The target is the hypervirulence associated protein TUDOR domain-containing protein from Agaricomycetes: MTHYKSGDKVEYRPIGGASDNVAHSTGEIVDVVEEENGEKKYAIKNDNTGKTANYMEMNIVKKI

The starting binder is an antibody Fv: VH: EVQLVQSGAEVKKPGESLKISCKGSGYTFTSHFLGWVRQMPGKGLEWMGIISPRDSLTRYSPSFQGQVTISADKSISTAYLQWSSLKASDTAMYYCARMSSTSVAFAFWGQGTLVTVSS VL: DIVMTQSPDSLAVSLGERATINCKSSQSVLHEVLDKNLLAWYQQKPGQPPKLLIYWASTRESGVPDRFSGSGSGTDFTLTISSLQAEDVAVYYCQQGLDMRFTFGQGTKVEIK

Backbone model:
């Protein structure tokens, strides 16, 4: 439903299904890569650490 | 007190449809991803897919993409695993499992649903 | 897909002795932001669902006895049971979770010698 692109600022879950009160992080989508099955991976640069890792759409909470 | 309670054992014939359930309690259902794992008789564990109950986003193992449907009804804290046409090779134990809030691991498991598909 | 290969397939150990199970991944399972290896160990006793023992390669899940420990990094990981008890007879699985795609090792059966 929601489409995310490079440059978007997001709140996201850096590890699986964390509770609303603790586990969310913020960062910027710096790349979008499509898997063979058409599913998208989002490279997100973490605002606190500056490090980048891949996440799936289900890890993204919202644009900010 | 986190509990995942699965629907009862099923005996089916090839070609029949089936929907099994996993009801979560003791936690906020929409705050945690929930996965399905197959274990064929005498075999190891195979991850089938995972769902975010908040928004119904799913991710499937490539081996199960297009073979099953994972869904959830958050109003009753229940996730589902569904086949449109069962095969004898679908005979297995099926577990639902909730992901840990702090790791990418499955910390809580249902009791399993044995599905037997035979002529 | 990242393939997880366990060794040995089965292991017989005398009560009170050390059991060692190895798990190799075909690729690194390190999460760069968390700086954690996304590697978990599960115990499955006969007739029961799996039980999480270890996550992040070396962190014990709450309520898991001290005799269970995990170690390793990169692609090579080890589960150690320092003093095998009768209730430890089970099949043990490693699992990786990088990119929200999970794969299990084939399992290692541990028995009393």
């Amino acid at each position: 439903m929601t489409h995310y692109k490079s440059g978007d600022k997001v709140e996201y879950r850096p590890i699986g299904g964390a509770s609303d009160n603790v586990a969310h992080s913020t960062g910027e989508i710096v790349d979008v890569v499509e898997e063979e099955n058409g599913e998208k991976k989002y490279a997100i640069k973490n605002d606190n650490t500056g490090k980048t890792a891949n996440y799936m759409e289900m890890n993204i909470v919202k644009k900010i | 007190e986190v509990q995942l309670v699965q629907s009862g054992a099923e005996v089916k014939k090839p070609g029949e449809s089936l929907k099994i359930s996993c009801k979560g309690s003791g936690y906020t259902f929409t705050s945690h991803f929930l996965g399905w794992v197959r274990q064929m008789p005498g075999k190891g564990l195979e991850w089938m897919g995972i769902i975010s109950p908040r928004d119904s986003l799913t991710r499937y193992s490539p081996s199960f993409q297009g073979q099953v449907t994972i869904s959830a009804d958050k109003s009753i804290s229940t996730a589902y695993l569904q086949w449109s046409s069962l095969k004898a090779s679908d005979t297995a134990m099926y577990y639902c499992a909730r992901m840990s809030s702090t790791s990418v691991a499955f910390a809580f498991w249902g009791q399993g649903t044995l599905v037997t598909v035979s002529s | 897909d990242i393939v997880m290969t366990q060794s040995p397939d089965s292991l017989a150990v005398s009560l009170g002795e050390r059991a060692t199970i190895n798990c190799k991944s075909s690729q690194s399972v390190l999460h760069e932001v968390l700086d954690k290896n996304l590697l978990a160990w599960y115990q499955q006793k006969p007739g029961q669902p799996p039980k999480l023992l270890i996550y992040w390669a070396s962190t014990r899940e709450s309520g898991v006895p001290d005799r269970f420990s995990g170690s390793g990094s990169g692609t090579d990981f080890t589960l150690t049971i320092s003093s095998l008890q009768a209730e430890d007879v089970a099949v043990y699985y490693c699992q990786q979770g990088l990119d929200m795609r999970f794969t299990f090792g084939q399992g290692t059966k541990v028995e009393i010698k």

Binder residues are marked HC (heavy chain) or LC (light chain), and numbering is sequential along each chain. The site includes the target's glycine-rich loop around I15 and G16, and a short helix bearing M58, against which HC F33, HC I50 and HC L57 gather. HC R59 pairs with target E35 and E39, LC R101 with target E35, and LC D99 with target K41. CDR-L1 lies along the target strand from K51 to Y55. All structures and binding effects here are computed estimates, and none has been tested experimentally.

The first variant, HC H32Y with LC V33T, is computed to be favorable. LC V33 rests on target K51, T52 and A53; threonine is similar in size but adds a hydroxyl, and it hydrogen bonds to the K51 backbone while touching target N46. In CDR-H1, the tyrosine reaches target S19, where histidine only grazes G17. Either edit could be responsible, and both enter the parent sequence, the running best on which each variant is built.

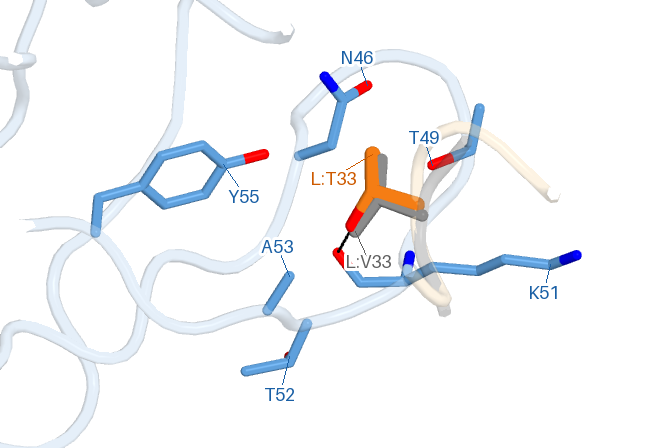
LC V33T beside target N46, K51, T52 and A53, with the old side chain gray, the new one orange and target residues blue. In every panel, a dashed line is a polar contact in that particular model; the text goes by what most predictions agree on, which may be fewer bonds.

With LC T33V and LC M100N, the predicted effect is negative. Valine recovers its strand contacts but gives up the hydrogen bond to the target K51 backbone. The CDR-L3 asparagine stays against target M56 and bonds to N59, apparently without compensating. The parent sequence keeps its threonine and methionine.

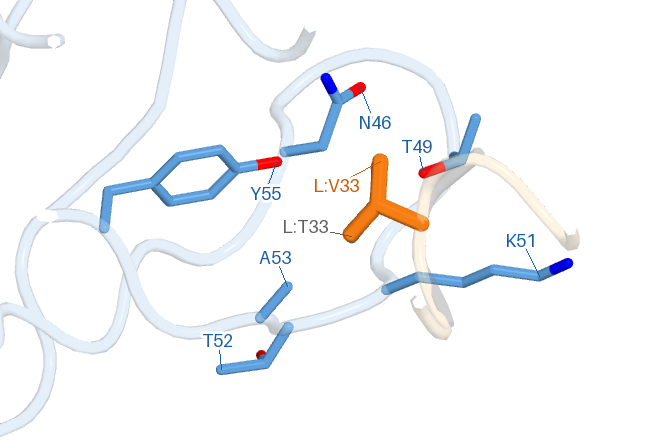
LC T33V with target N46, K51, T52 and A53.

Combining HC T28S, HC F33N and LC M100T is predicted to be deleterious. HC F33, in CDR-H1, spans target G17, A18 and M58; asparagine bonds to the A18 backbone but leaves the methionine. LC T100 only brushes target M56, and HC position 28 has no lasting contact either way. Lost nonpolar packing is a plausible cause, and the variant is dropped.

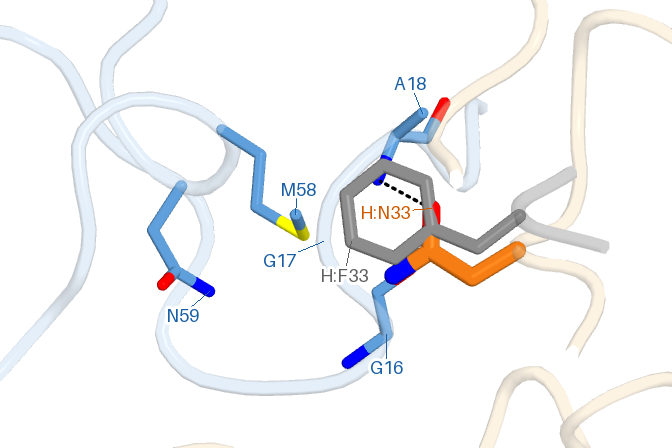
HC F33N near target G17, A18 and M58.

The modelled interface deteriorates sharply with HC F33A, HC S52Y and HC L57V. Alanine is too short to bridge the target's loop and M58. In CDR-H2, the tyrosine finds target R13 and the valine retains target E57 and M58, so the missing phenyl ring is the likeliest explanation. None of these edits is kept.

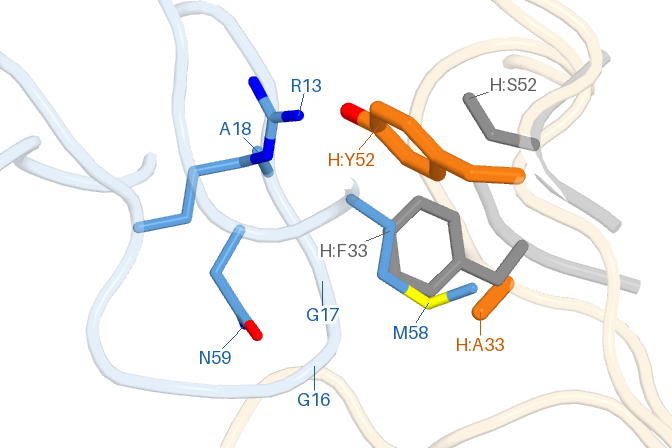
HC F33A and HC S52Y with target R13, G16 and M58.

LC H31I with LC D99W is predicted to be severely damaging. In the parent sequence, which stands, LC H31 lies against target A53 and Y55, and LC D99 forms a salt bridge with target K41. Tryptophan cannot supply that charge, but the variant cannot be placed reliably on the target, so its contacts are unknown.

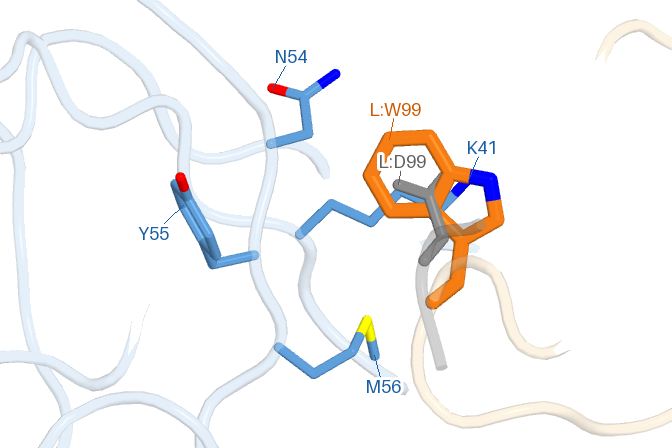
LC D99W with target K41, N54, Y55 and M56.

The CDR-L3 pair LC D99E and LC F102L is predicted to be beneficial. Glutamate keeps the salt bridge to target K41 and, being a methylene longer, also hydrogen bonds to target N54, although it approaches the like charge of E35. LC position 102 has no stable contact before or after. Elsewhere, HC S52 settles against target M58, and HC R54 trades a salt bridge with target D20 for a bond to the I60 backbone. The glutamate's reach may explain the gain, and both edits are carried forward.

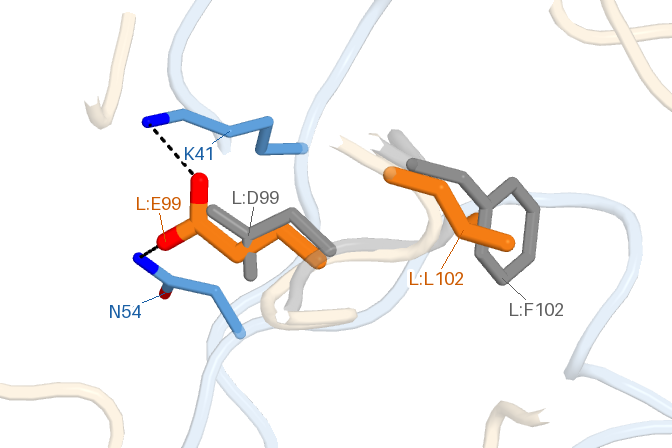
LC D99E and LC F102L with target K41 and N54.

HC S52N with LC L38V is computed to be unfavorable. The small serine fits against target M58, whereas asparagine hardly meets it, and HC R54 loses its bond to the target I60 backbone. LC position 38 stays off the target. New contacts with target I15, S19 and D20 seem insufficient to offset the losses, and the parent sequence is unchanged.

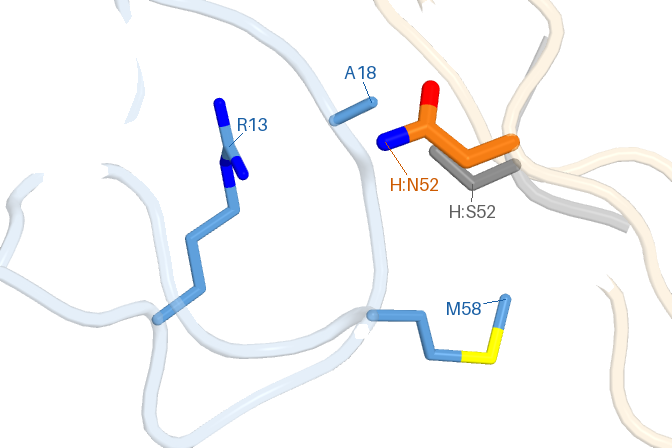
HC S52N among target R13, A18 and M58.

For HC I51P with LC R101V, the predicted effect is strongly negative. Valine removes a CDR-L3 salt bridge to target E35. HC I51 only skims target M58, but proline may distort the CDR-H2 backbone, since neighboring HC I50 also loses that methionine. Either loss could matter, and neither edit is retained.

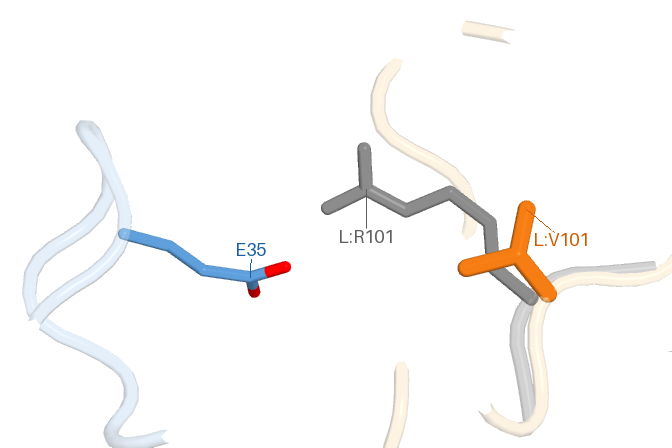
LC R101V opposite target E35.

HC F33L with HC R59W is computed to be highly unfavorable. Leucine still meets target G16 and M58, though no longer R13. The CDR-H2 tryptophan lies against target E39, M56 and M58 but cannot replace the arginine's salt bridges to E35 and E39. This suggests that bulk is a poor substitute for charge beside the acidic patch, and the variant is discarded.

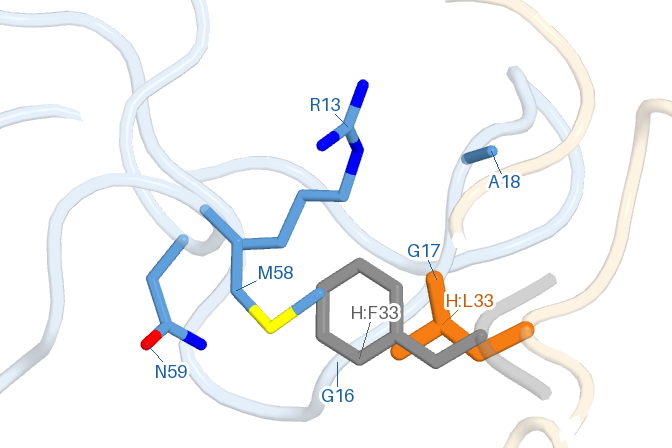
HC F33L with target R13, G16, G17 and M58.

The modelled interface deteriorates with HC S100Y, LC H31L and LC E32Y. LC H31 hydrogen bonds to target Y55, which a leucine side chain cannot do, and the replacement sits only loosely there. LC Y32 gains contact with target K51, while the CDR-H3 tyrosine remains as peripheral as the serine. Losing the histidine may be the main cost; the parent sequence stays.

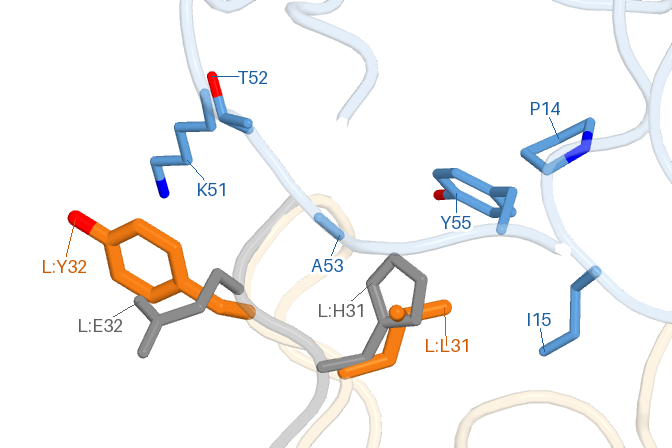
LC H31L and LC E32Y near target I15, K51, A53 and Y55.

Together, HC S31P, HC F33M and LC E99A are predicted to be strongly deleterious. Proline loses the serine's backbone hydrogen bond with target A18. Methionine keeps target G16 and M58 but not R13, and alanine forfeits both the salt bridge to target K41 and the bond to N54. The cost cannot be assigned to one edit, and all are set aside.

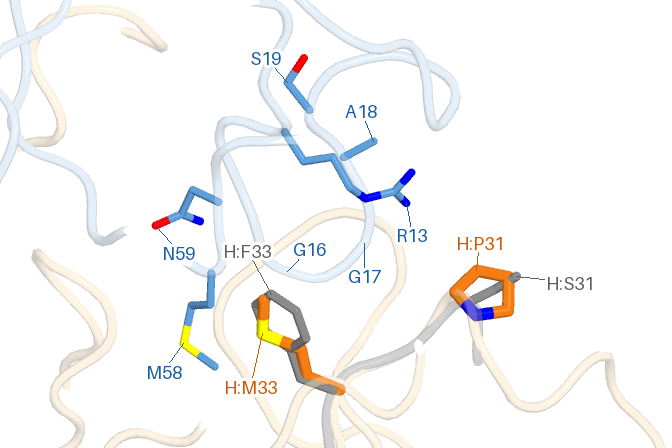
HC F33M and HC S31P with target R13, G16, A18 and M58.

The variant with LC T33E, LC L34F and LC M100T is predicted to be advantageous. Where threonine bonds to the target K51 backbone, glutamate extends to hydrogen bond with target Y12, N46 and Y55, whose hydroxyl and amide donors suit a carboxylate. Phenylalanine covers the same nonpolar target residues as leucine, P14 and I15. LC T100 again loosens contact with target M56, so the new polar network is the most plausible source of the gain, though it is not isolated. All three edits join the parent sequence.

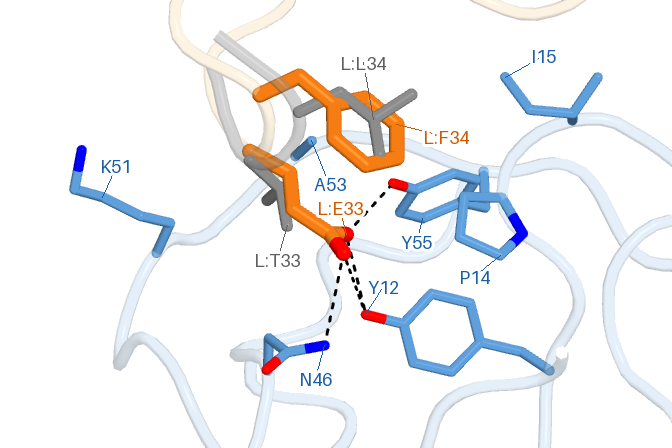
LC T33E and LC L34F with target Y12, P14, I15, N46 and Y55.

HC F33I, HC I50M and HC S103F have a large negative predicted effect. Isoleucine contacts target A18 in place of G16 and M58, the new methionine leaves target M58, and HC S52 loses it too. The CDR-H3 phenylalanine scarcely reaches the target. Uncovering M58 probably outweighs new polar contacts with target D20 and N21, and the edits are not adopted.

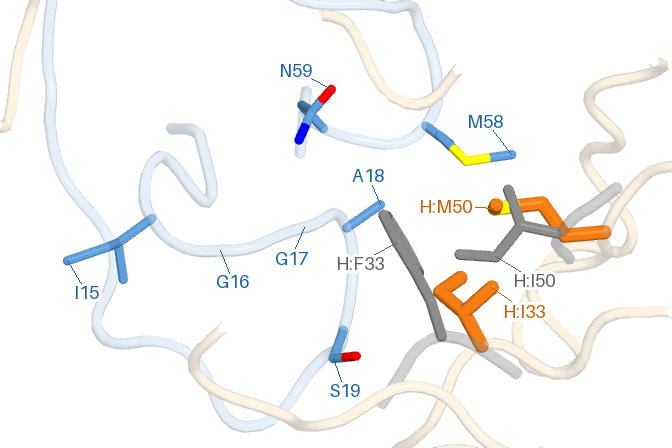
HC F33I and HC I50M near target G16, A18 and M58.

HC T58L with HC S103R is predicted to be very damaging. Leucine, like threonine, only grazes target E39 and M58, and arginine finds no steady partner where serine brushes target I15. HC S52 slips off target M58, but the contacts do not explain so large an effect. The parent sequence is retained.

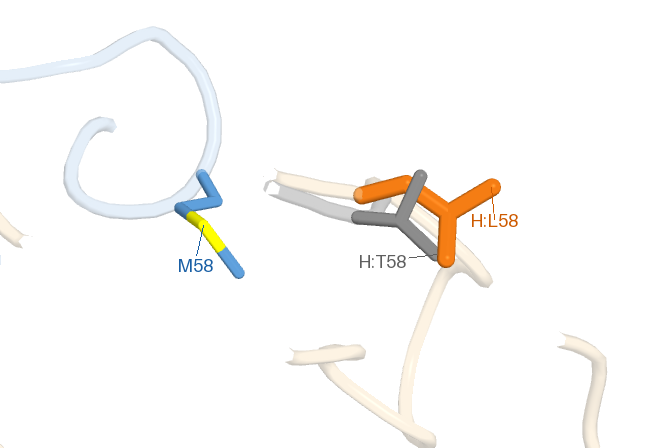
HC T58L beside target M58.

With HC F33N and HC M99Q, the modelled interface deteriorates greatly. Asparagine makes only glancing contact with target G16 and M58, where the phenyl ring sits firmly, and HC S52 again loses M58. In CDR-H3, glutamine exchanges a marginal contact with target I15 for one with G16. Replacing nonpolar side chains with amides probably loosens this region, and neither edit is kept.

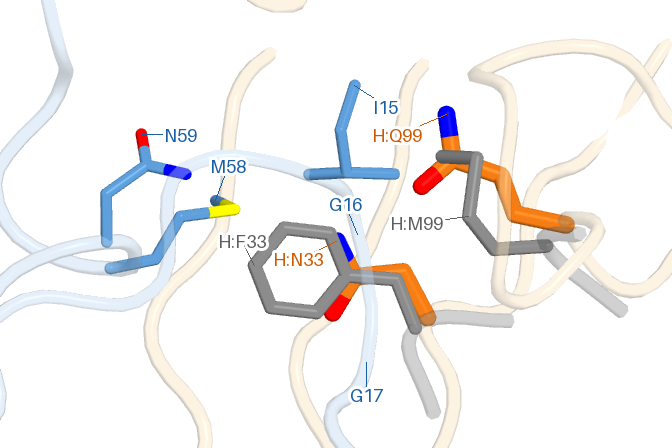
HC F33N and HC M99Q with target I15, G16, G17 and M58.

The best design carries HC H32Y, LC V33E, LC L34F, LC D99E, LC M100T and LC F102L, and is computed to be far more favorable than the start: VH: EVQLVQSGAEVKKPGESLKISCKGSGYTFTSYFLGWVRQMPGKGLEWMGIISPRDSLTRYSPSFQGQVTISADKSISTAYLQWSSLKASDTAMYYCARMSSTSVAFAFWGQGTLVTVSS VL: DIVMTQSPDSLAVSLGERATINCKSSQSVLHEEFDKNLLAWYQQKPGQPPKLLIYWASTRESGVPDRFSGSGSGTDFTLTISSLQAEDVAVYYCQQGLETRLTFGQGTKVEIK

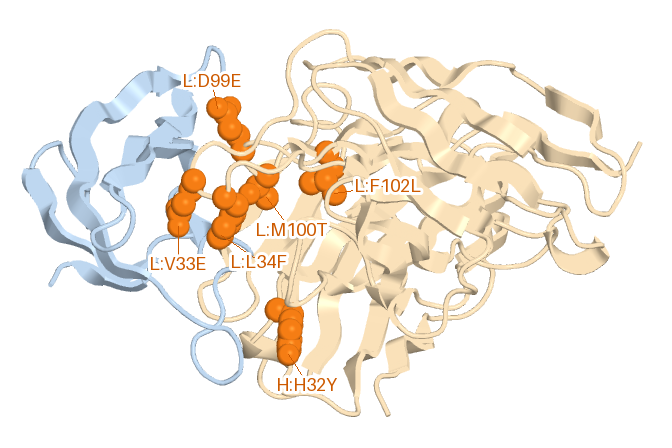
The final complex, with the target pale blue, the binder pale orange and side chains that differ from the start as orange spheres.

The predictions favor a binder that surrounds target M58 with nonpolar side chains at HC F33, HC I50 and HC L57, plus a small residue at HC S52. Every variant replacing HC F33 fares worse, although always alongside other edits. They also favor complementary charges: HC R59 and LC R101 at the acidic patch around target E35, and a long acidic side chain at LC 99 reaching target K41 and N54. In CDR-L1, the preferred combination is histidine at LC 31 against target Y55, glutamate at LC 33 among target Y12, N46 and Y55, and a hydrophobic residue at LC 34 over target P14 and I15. The models argue against shrinking the cover on M58 or making it polar, exchanging salt bridges for nonpolar side chains, and putting proline into the contacting HC loops. They give no support for adding bulk to CDR-H3.